Substitutions in a nanobody designed against a Bacteroidales helix-turn-helix domain protein

The starting design was a 115-residue nanobody (VHH) that placed all three of its binding loops (CDRs) against helices and adjoining loops of the target, a helix-turn-helix domain protein from Bacteroidales. All structures and binding outcomes described here were computed, and none was measured.

Target sequence: MKSPIELYVSKKAKEHRLAKGWSLRYLADCMNVSHTFIKNIEDPESDKAYNLDHINMLAKVFECKISDLLPTYPLD

Starting design: QLQLVESGGGLVQAGGSMRLSCAASRNVIGYEMGWHRQAPGKQRELVAKIFKRRTEYADSVKGRFTISRDNTKNTVYLQMNSLKVEDTAVYYCAALEFLKGEEYWGQGTQVTVSS

The predicted pose of the binder on its target:
Amino acid sequence: MKSPIELYVSKKAKEHRLAKGWSLRYLADCMNVSHTFIKNIEDPESDKAYNLDHINMLAKVFECKISDLLPTYPLD
Amino acid sequence: QLQLVESGGGLVQAGGSMRLSCAASRNVIGYEMGWHRQAPGKQRELVAKIFKRRTEYADSVKGRFTISRDNTKNTVYLQMNSLKVEDTAVYYCAALEFLKGEEYWGQGTQVTVSS
């Protein structure tokens, strides 16, 4: 089960992906990971989560700020 | 494995233009693609690189060279205008994968600029 911050990041990244109209496979290709990896991360029941290097790469791929993917304040 | 094959090099007079191509063996949308060059007796240097919409150029080529890519053809280009004798070098295509840090290099293509 993902932590609250892991769920937050997964949700924000999914929002960016959907806003661009990108498939799981397209984002996976941009990230050089499998689409199954992205699928598992976007599944709230999975324990798979983006690590810091992934978050940095997501910002490069989405052409957004790293901070756009993170909460401003700590979560409980 | 990712394979990169350069083409388009050759002999050109100073002030002329030339376009280099780099064909990748598979989809490179997630790679930072770049051109490097190595002149005789000098170290290899970055010429230009591209990732998504971001480009970067060496100061010595700004305004004269343009990097571009066509992801549908898995191909990266270097348009070289206003060529100088100092641009004479072997030009290498490179691909950088950010998460694993893997680098792939082509075999290089010779560009010779005659006065």

Residues are numbered sequentially along each chain, not by an antibody scheme. In CDR1, Ile29 lay against target Tyr26, Asp29 and Cys30, and the Gly30 backbone hydrogen-bonded to target Asn32. In CDR2, Phe51 rested on target Met57 and Lys60, while Arg53 formed a salt bridge with target Glu63. In CDR3, Glu97 hydrogen-bonded to target Asn32, Phe98 met target Met57 and Lys60, and Leu99 covered target Asp53, His54 and Met57. All substitutions below were made in the binder.

Candidate 1. R53E with T55P was expected to enhance affinity over the starting design. Binder position 53 lost its salt bridge to target Glu63, and position 55 had no steady contact before or after. Neighbouring binder Arg54 paired with Glu63 in the new design, which may have offset the loss, but the contacts did not explain the gain. This candidate became the running best.

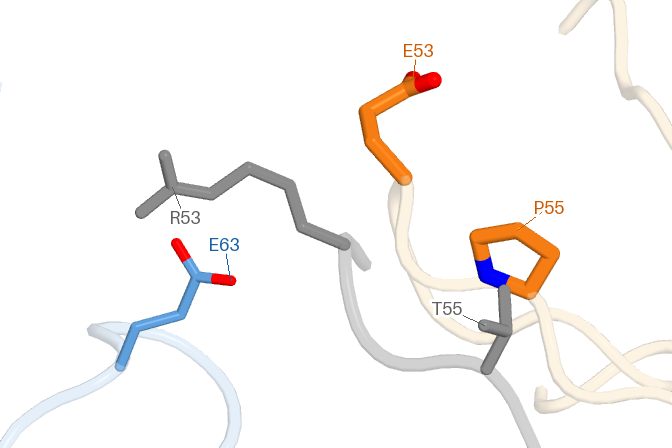
R53E and T55P with target Glu63, showing old side chains in gray, new ones in orange and target residues in blue. Here and below, any dashes link polar atoms that lie close in one sampled model; the text counts only contacts that most of the models share.

Candidate 2. I29F and G30R together were expected to reduce affinity greatly. Binder Ile29 and Gly30 had fitted against target Tyr26, Asp29, Cys30 and Asn32, whereas the variant could not be placed reliably. Two larger side chains may have crowded this close approach. Neither was kept.

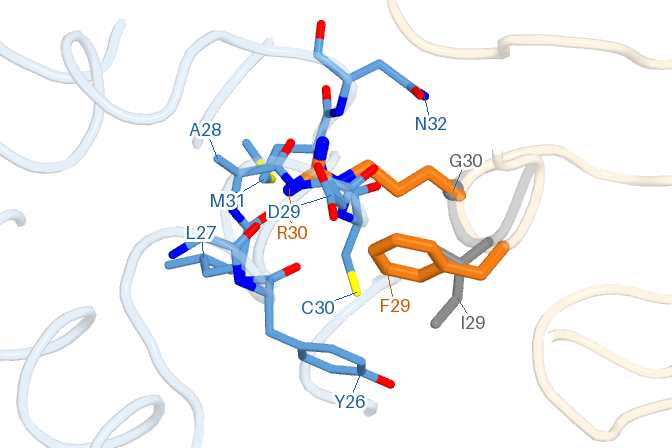
G30R and I29F, overlaid on the earlier pose, with target Arg25 through Asn32.

Candidate 3. For F98Y with L99I, a large reduction in affinity was expected. Binder Phe98 and Leu99 had both touched target Met57, and no dependable binding mode emerged without them. An added hydroxyl or a shifted branch point might have disturbed this largely nonpolar packing. The running best was unchanged.

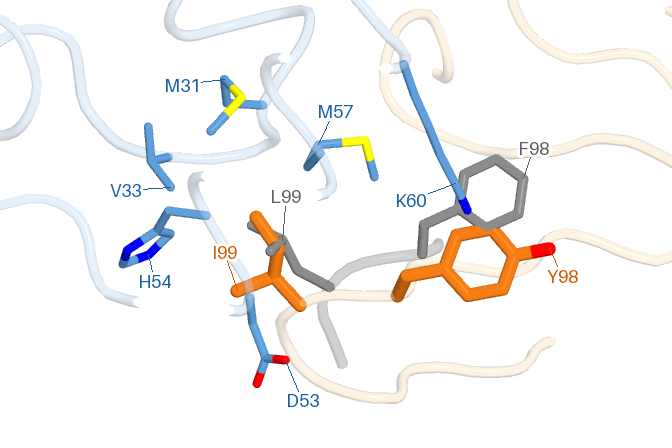
L99I and F98Y with target Asp53, His54, Met57 and Lys60.

Candidate 4. The pair N27D and R54I was expected to reduce affinity sharply and was dropped. Binder Asn27 had hydrogen-bonded to target Asp29, and binder Arg54 had paired with target Glu63. The variant's position was uncertain, but it would plausibly have set two carboxylates together while giving up a salt bridge.

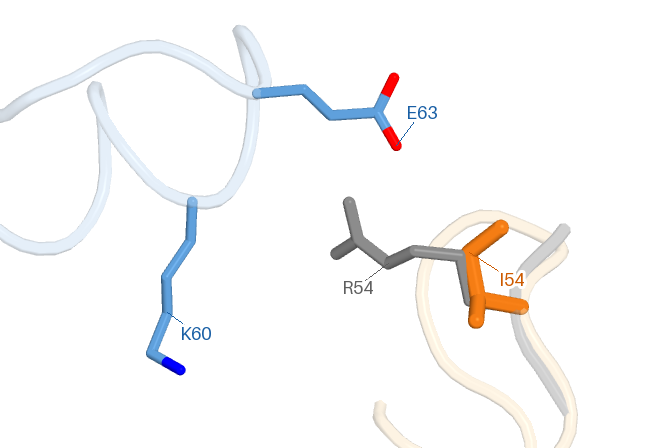
R54I, overlaid on the earlier pose, with target Lys60 and Glu63.

Candidate 5. Combining I29H with E97N was expected to reduce affinity substantially, so the running best stood. The model found no convincing placement. Histidine may have been too polar to replace binder Ile29 against target Tyr26 and Cys30, and asparagine may have been too short to maintain the hydrogen bond from binder position 97 to target Asn32.

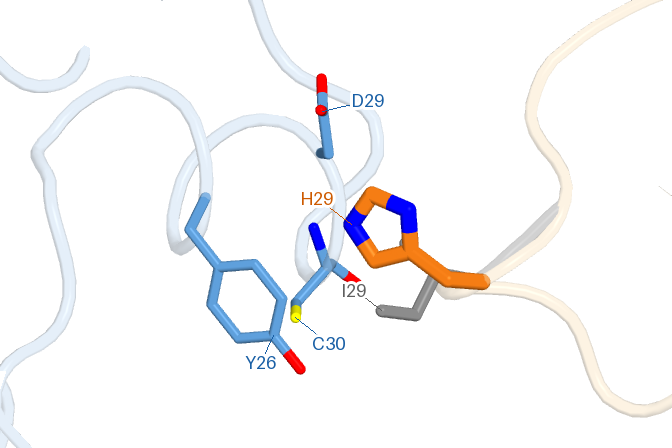
I29H, overlaid on the earlier pose, with target Tyr26, Asp29 and Cys30.

Candidate 6. With K52R and G101R, affinity was expected to be enhanced. Binder Lys52 had only grazed target Trp22, Tyr26, Cys30 and Val61, whereas arginine settled against Trp22, perhaps because its flat guanidinium group suits an aromatic ring. Binder Arg101 brushed target Asp53, where glycine had made no lasting contact. Although binder Asn27 lost its hydrogen bond to target Asp29, both substitutions were carried forward.

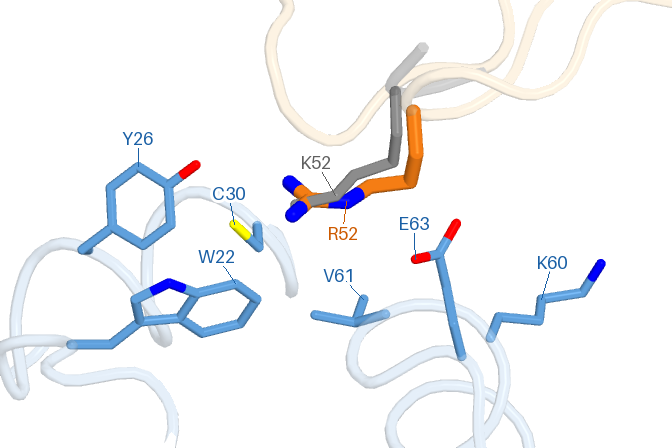
K52R with target Trp22, Tyr26, Cys30 and Val61.

Candidate 7. G30D plus F98R was expected to reduce affinity markedly and was not retained. The binding mode became uncertain. Arginine put a charge where binder Phe98 had met target Met57 and Lys60, possibly repelling the lysine, while aspartate may have hindered the backbone contact of binder Gly30 with target Asn32.

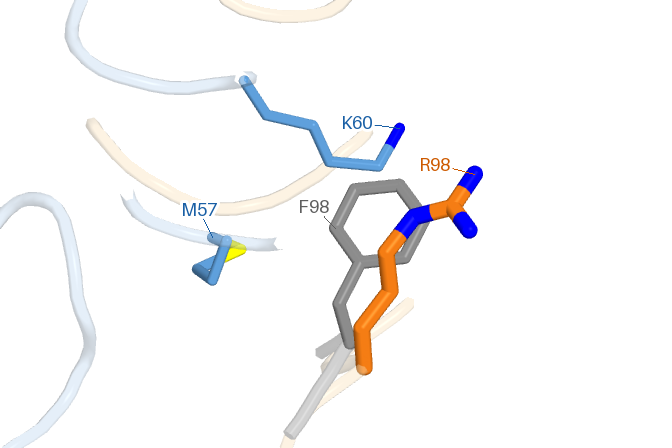
F98R, overlaid on the earlier pose, with target Met57 and Lys60.

Candidate 8. When G30D was paired with R54L, expected affinity fell far below that of the running best, which was kept. No reliable complex was obtained. Binder Arg54 had touched target Glu63 only lightly at this stage, so crowding or repulsion of the new aspartate near target Asp29 was a plausible cause, though it was not isolated.

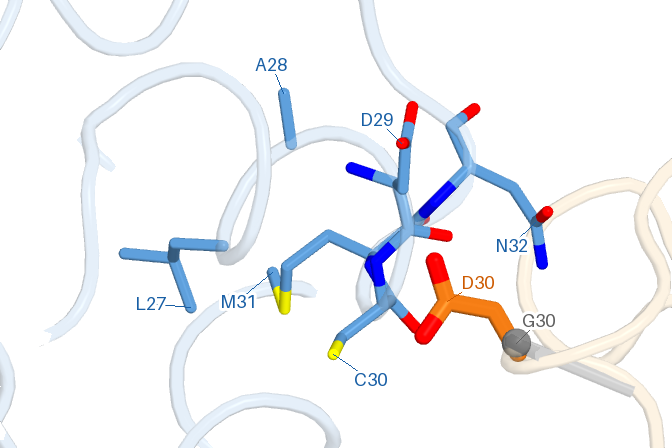
G30D, overlaid on the earlier pose, with target Leu27 through Asn32.

Candidate 9. R52L and L96Y were expected to enhance affinity. Binder position 52 exchanged target Trp22 for Cys30 and Val61, nonpolar partners suited to leucine, while position 96 had no steady contact in either form. Three hydrogen bonds appeared elsewhere: binder Asn27 to target Asp29, the binder Gly30 backbone to the Asp29 backbone, and binder Arg54 to the backbone of target Lys60. The pair may have let the loops seat more closely, and it entered the running best.

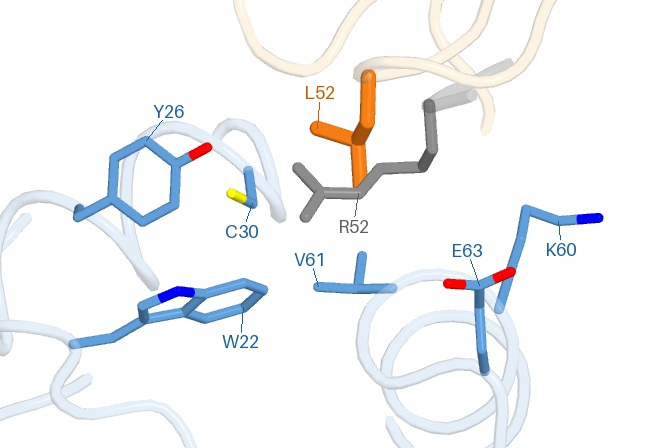
R52L with target Trp22, Cys30, Lys60 and Val61.

Candidate 10. L52F with R54I was expected to reduce affinity greatly and was set aside. Binder Phe52 still reached target Cys30 and Val61. Binder Ile54, however, scarcely met target Glu63, whereas arginine had formed a salt bridge there and hydrogen-bonded to the backbones of target Lys60 and Val61. The nanobody shifted, and its Gly30 lost the backbone bond to target Asp29. The missing polar contacts probably mattered, although the larger ring may also have contributed.

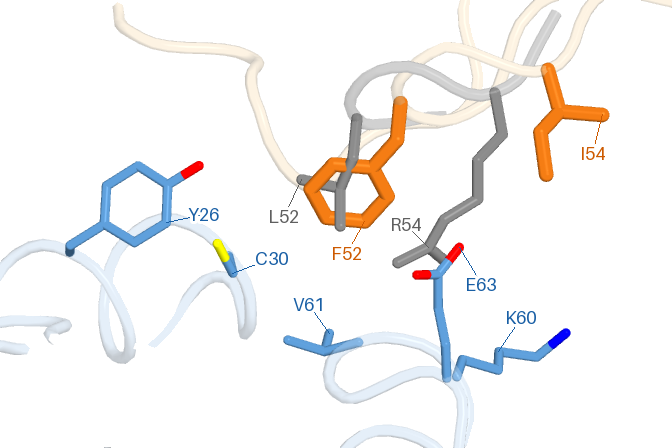
R54I and L52F with target Cys30, Lys60, Val61 and Glu63.

Candidate 11. For Y31R and L52I, a steep reduction in affinity was expected, and neither was adopted. Binder Tyr31 had rested against target Asn32, which arginine hardly reached. Binder Ile52 kept target Cys30 and Val61 as partners. Lost aromatic packing was the visible difference, but a poorer fit of the β-branched isoleucine could not be excluded.

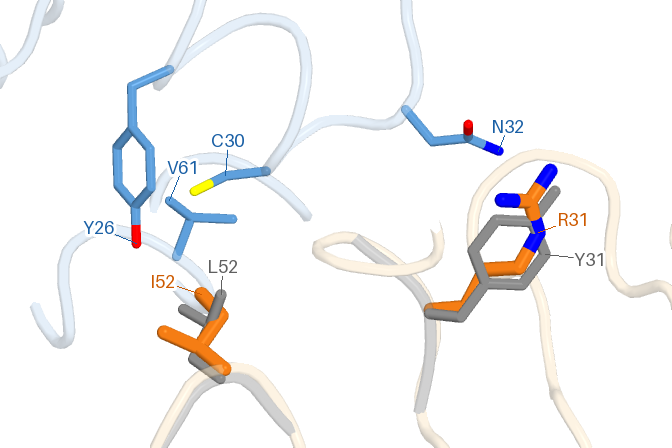
L52I and Y31R with target Tyr26, Cys30, Asn32 and Val61.

Candidate 12. I29R combined with R54G was expected to reduce affinity severely, leaving the running best in place. The variant had no well-defined position. Arginine brought charge to the site where binder Ile29 had lain on target Tyr26, Asp29 and Cys30, and glycine removed the side chain that had engaged target Lys60, Val61 and Glu63. Either might have sufficed.

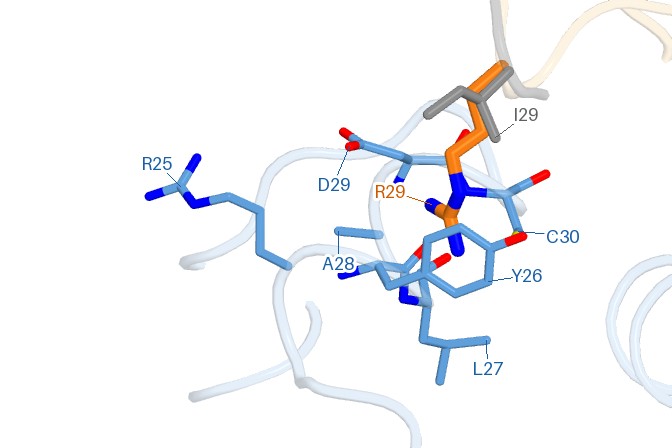
I29R, overlaid on the earlier pose, with target Arg25 through Cys30.

Candidate 13. With N27H and G30L, affinity was expected to be much reduced, and the pair was discarded. Binder Asn27 and Gly30 had both hydrogen-bonded to target Asp29, and the variant could not be located with confidence. Bulkier residues may have held CDR1 too far from the target for these bonds.

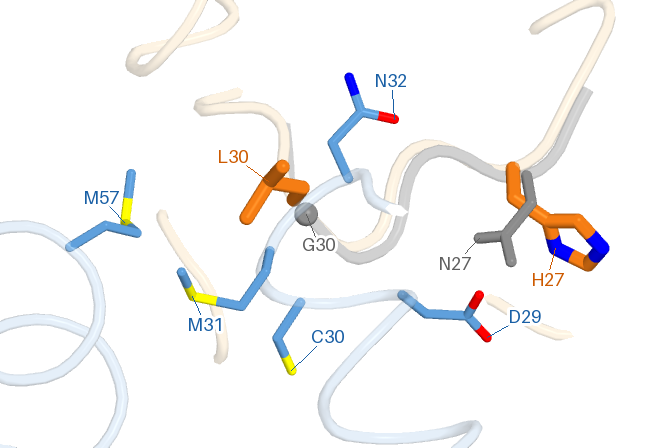
G30L and N27H with target Asp29 through Asn32 and Met57.

Candidate 14. G30I and L99M were expected to reduce affinity by a wide margin, and the running best remained. The resulting geometry was uncertain. Isoleucine may have obstructed the backbone bond from binder position 30 to target Asp29, while flexible methionine may have fitted target Asp53, His54 and Met57 less well than leucine.

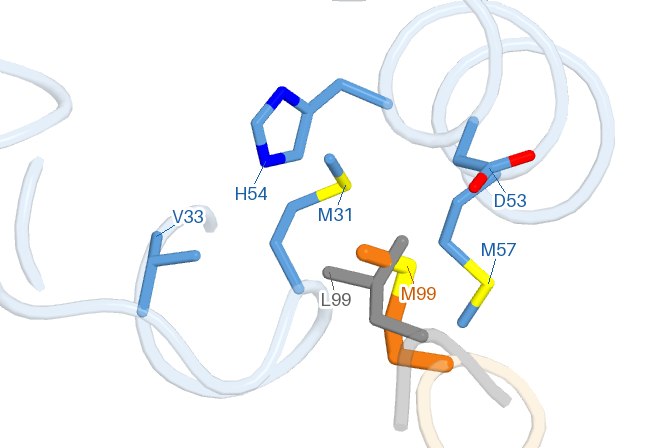
L99M with target Met31, Val33, Asp53, His54 and Met57.

Candidate 15. I29L with Y31F was expected to leave affinity about the same. Binder Leu29 preserved the contacts with target Tyr26, Asp29 and Cys30, and binder Phe31 still lay against target Asn32. Similar size and character apparently sufficed at both positions, but the running best was not replaced.

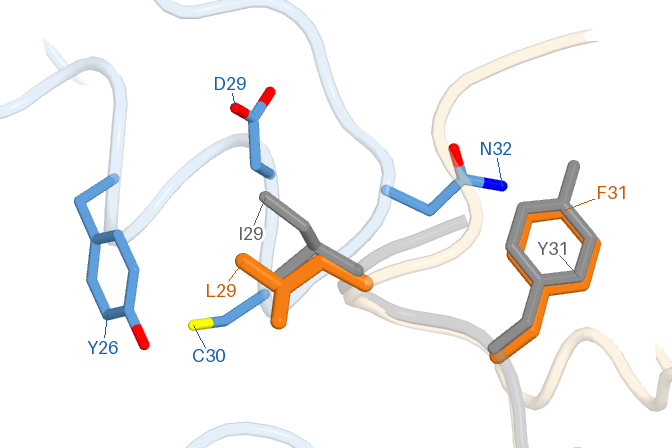
I29L and Y31F with target Tyr26, Asp29, Cys30 and Asn32.

Candidate 16. For V28I with Y31F, little change in affinity was expected. Binder position 28 made no steady contact with either side chain, and binder Phe31 again met target Asn32, suggesting that the tyrosine hydroxyl was dispensable. Neither substitution was carried forward.

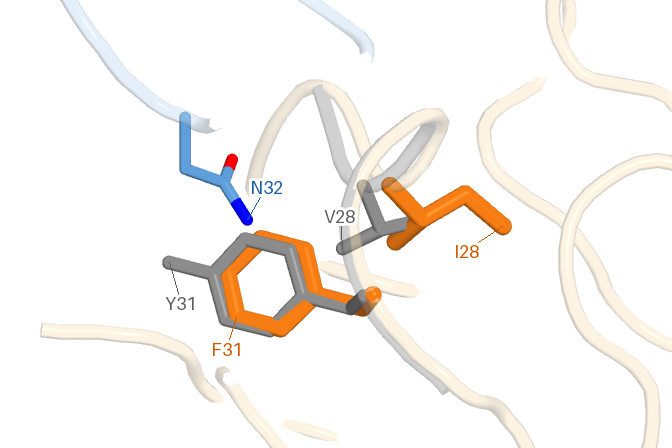
Y31F and V28I with target Asn32.

The best design overall was candidate 9, which differed from the start by K52L, R53E, T55P, L96Y and G101R. Together these were expected to enhance affinity greatly, and the interface was predicted with confidence.

Final design: QLQLVESGGGLVQAGGSMRLSCAASRNVIGYEMGWHRQAPGKQRELVAKIFLERPEYADSVKGRFTISRDNTKNTVYLQMNSLKVEDTAVYYCAAYEFLKREEYWGQGTQVTVSS

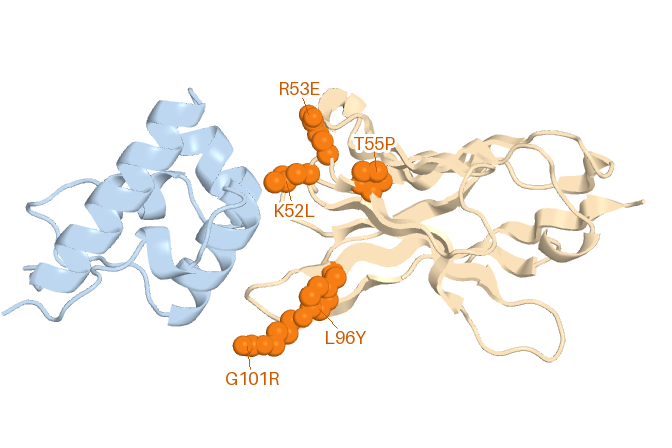
The whole final complex, with the target pale blue, the binder pale orange and side chains that differ from the start as orange spheres.

Against this target, the predictions favored nonpolar packing bordered by specific polar contacts. The packing came from an aliphatic isoleucine or leucine at binder position 29 against target Tyr26 and Cys30, binder Leu52 against target Cys30 and Val61, and binder Phe51, Phe98 and Leu99 around target Met57. An aromatic ring at binder position 31, either tyrosine or phenylalanine, suited target Asn32. The favored polar contacts joined binder Asn27 and the Gly30 backbone to target Asp29, binder Glu97 to target Asn32, and binder Arg54 to target Glu63 and the nearby backbone.

The predictions disfavored every candidate that replaced binder Gly30 or Arg54, put a ring or charge at binder position 29, or altered binder Asn27, Glu97, Phe98 or Leu99. Candidates with phenylalanine or isoleucine at binder position 52, the latter alongside Arg31, also fared poorly. Because substitutions always came in pairs, these single-position preferences remain inferences, best supported for glycine at binder position 30, arginine at 54 and an aliphatic side chain at 29.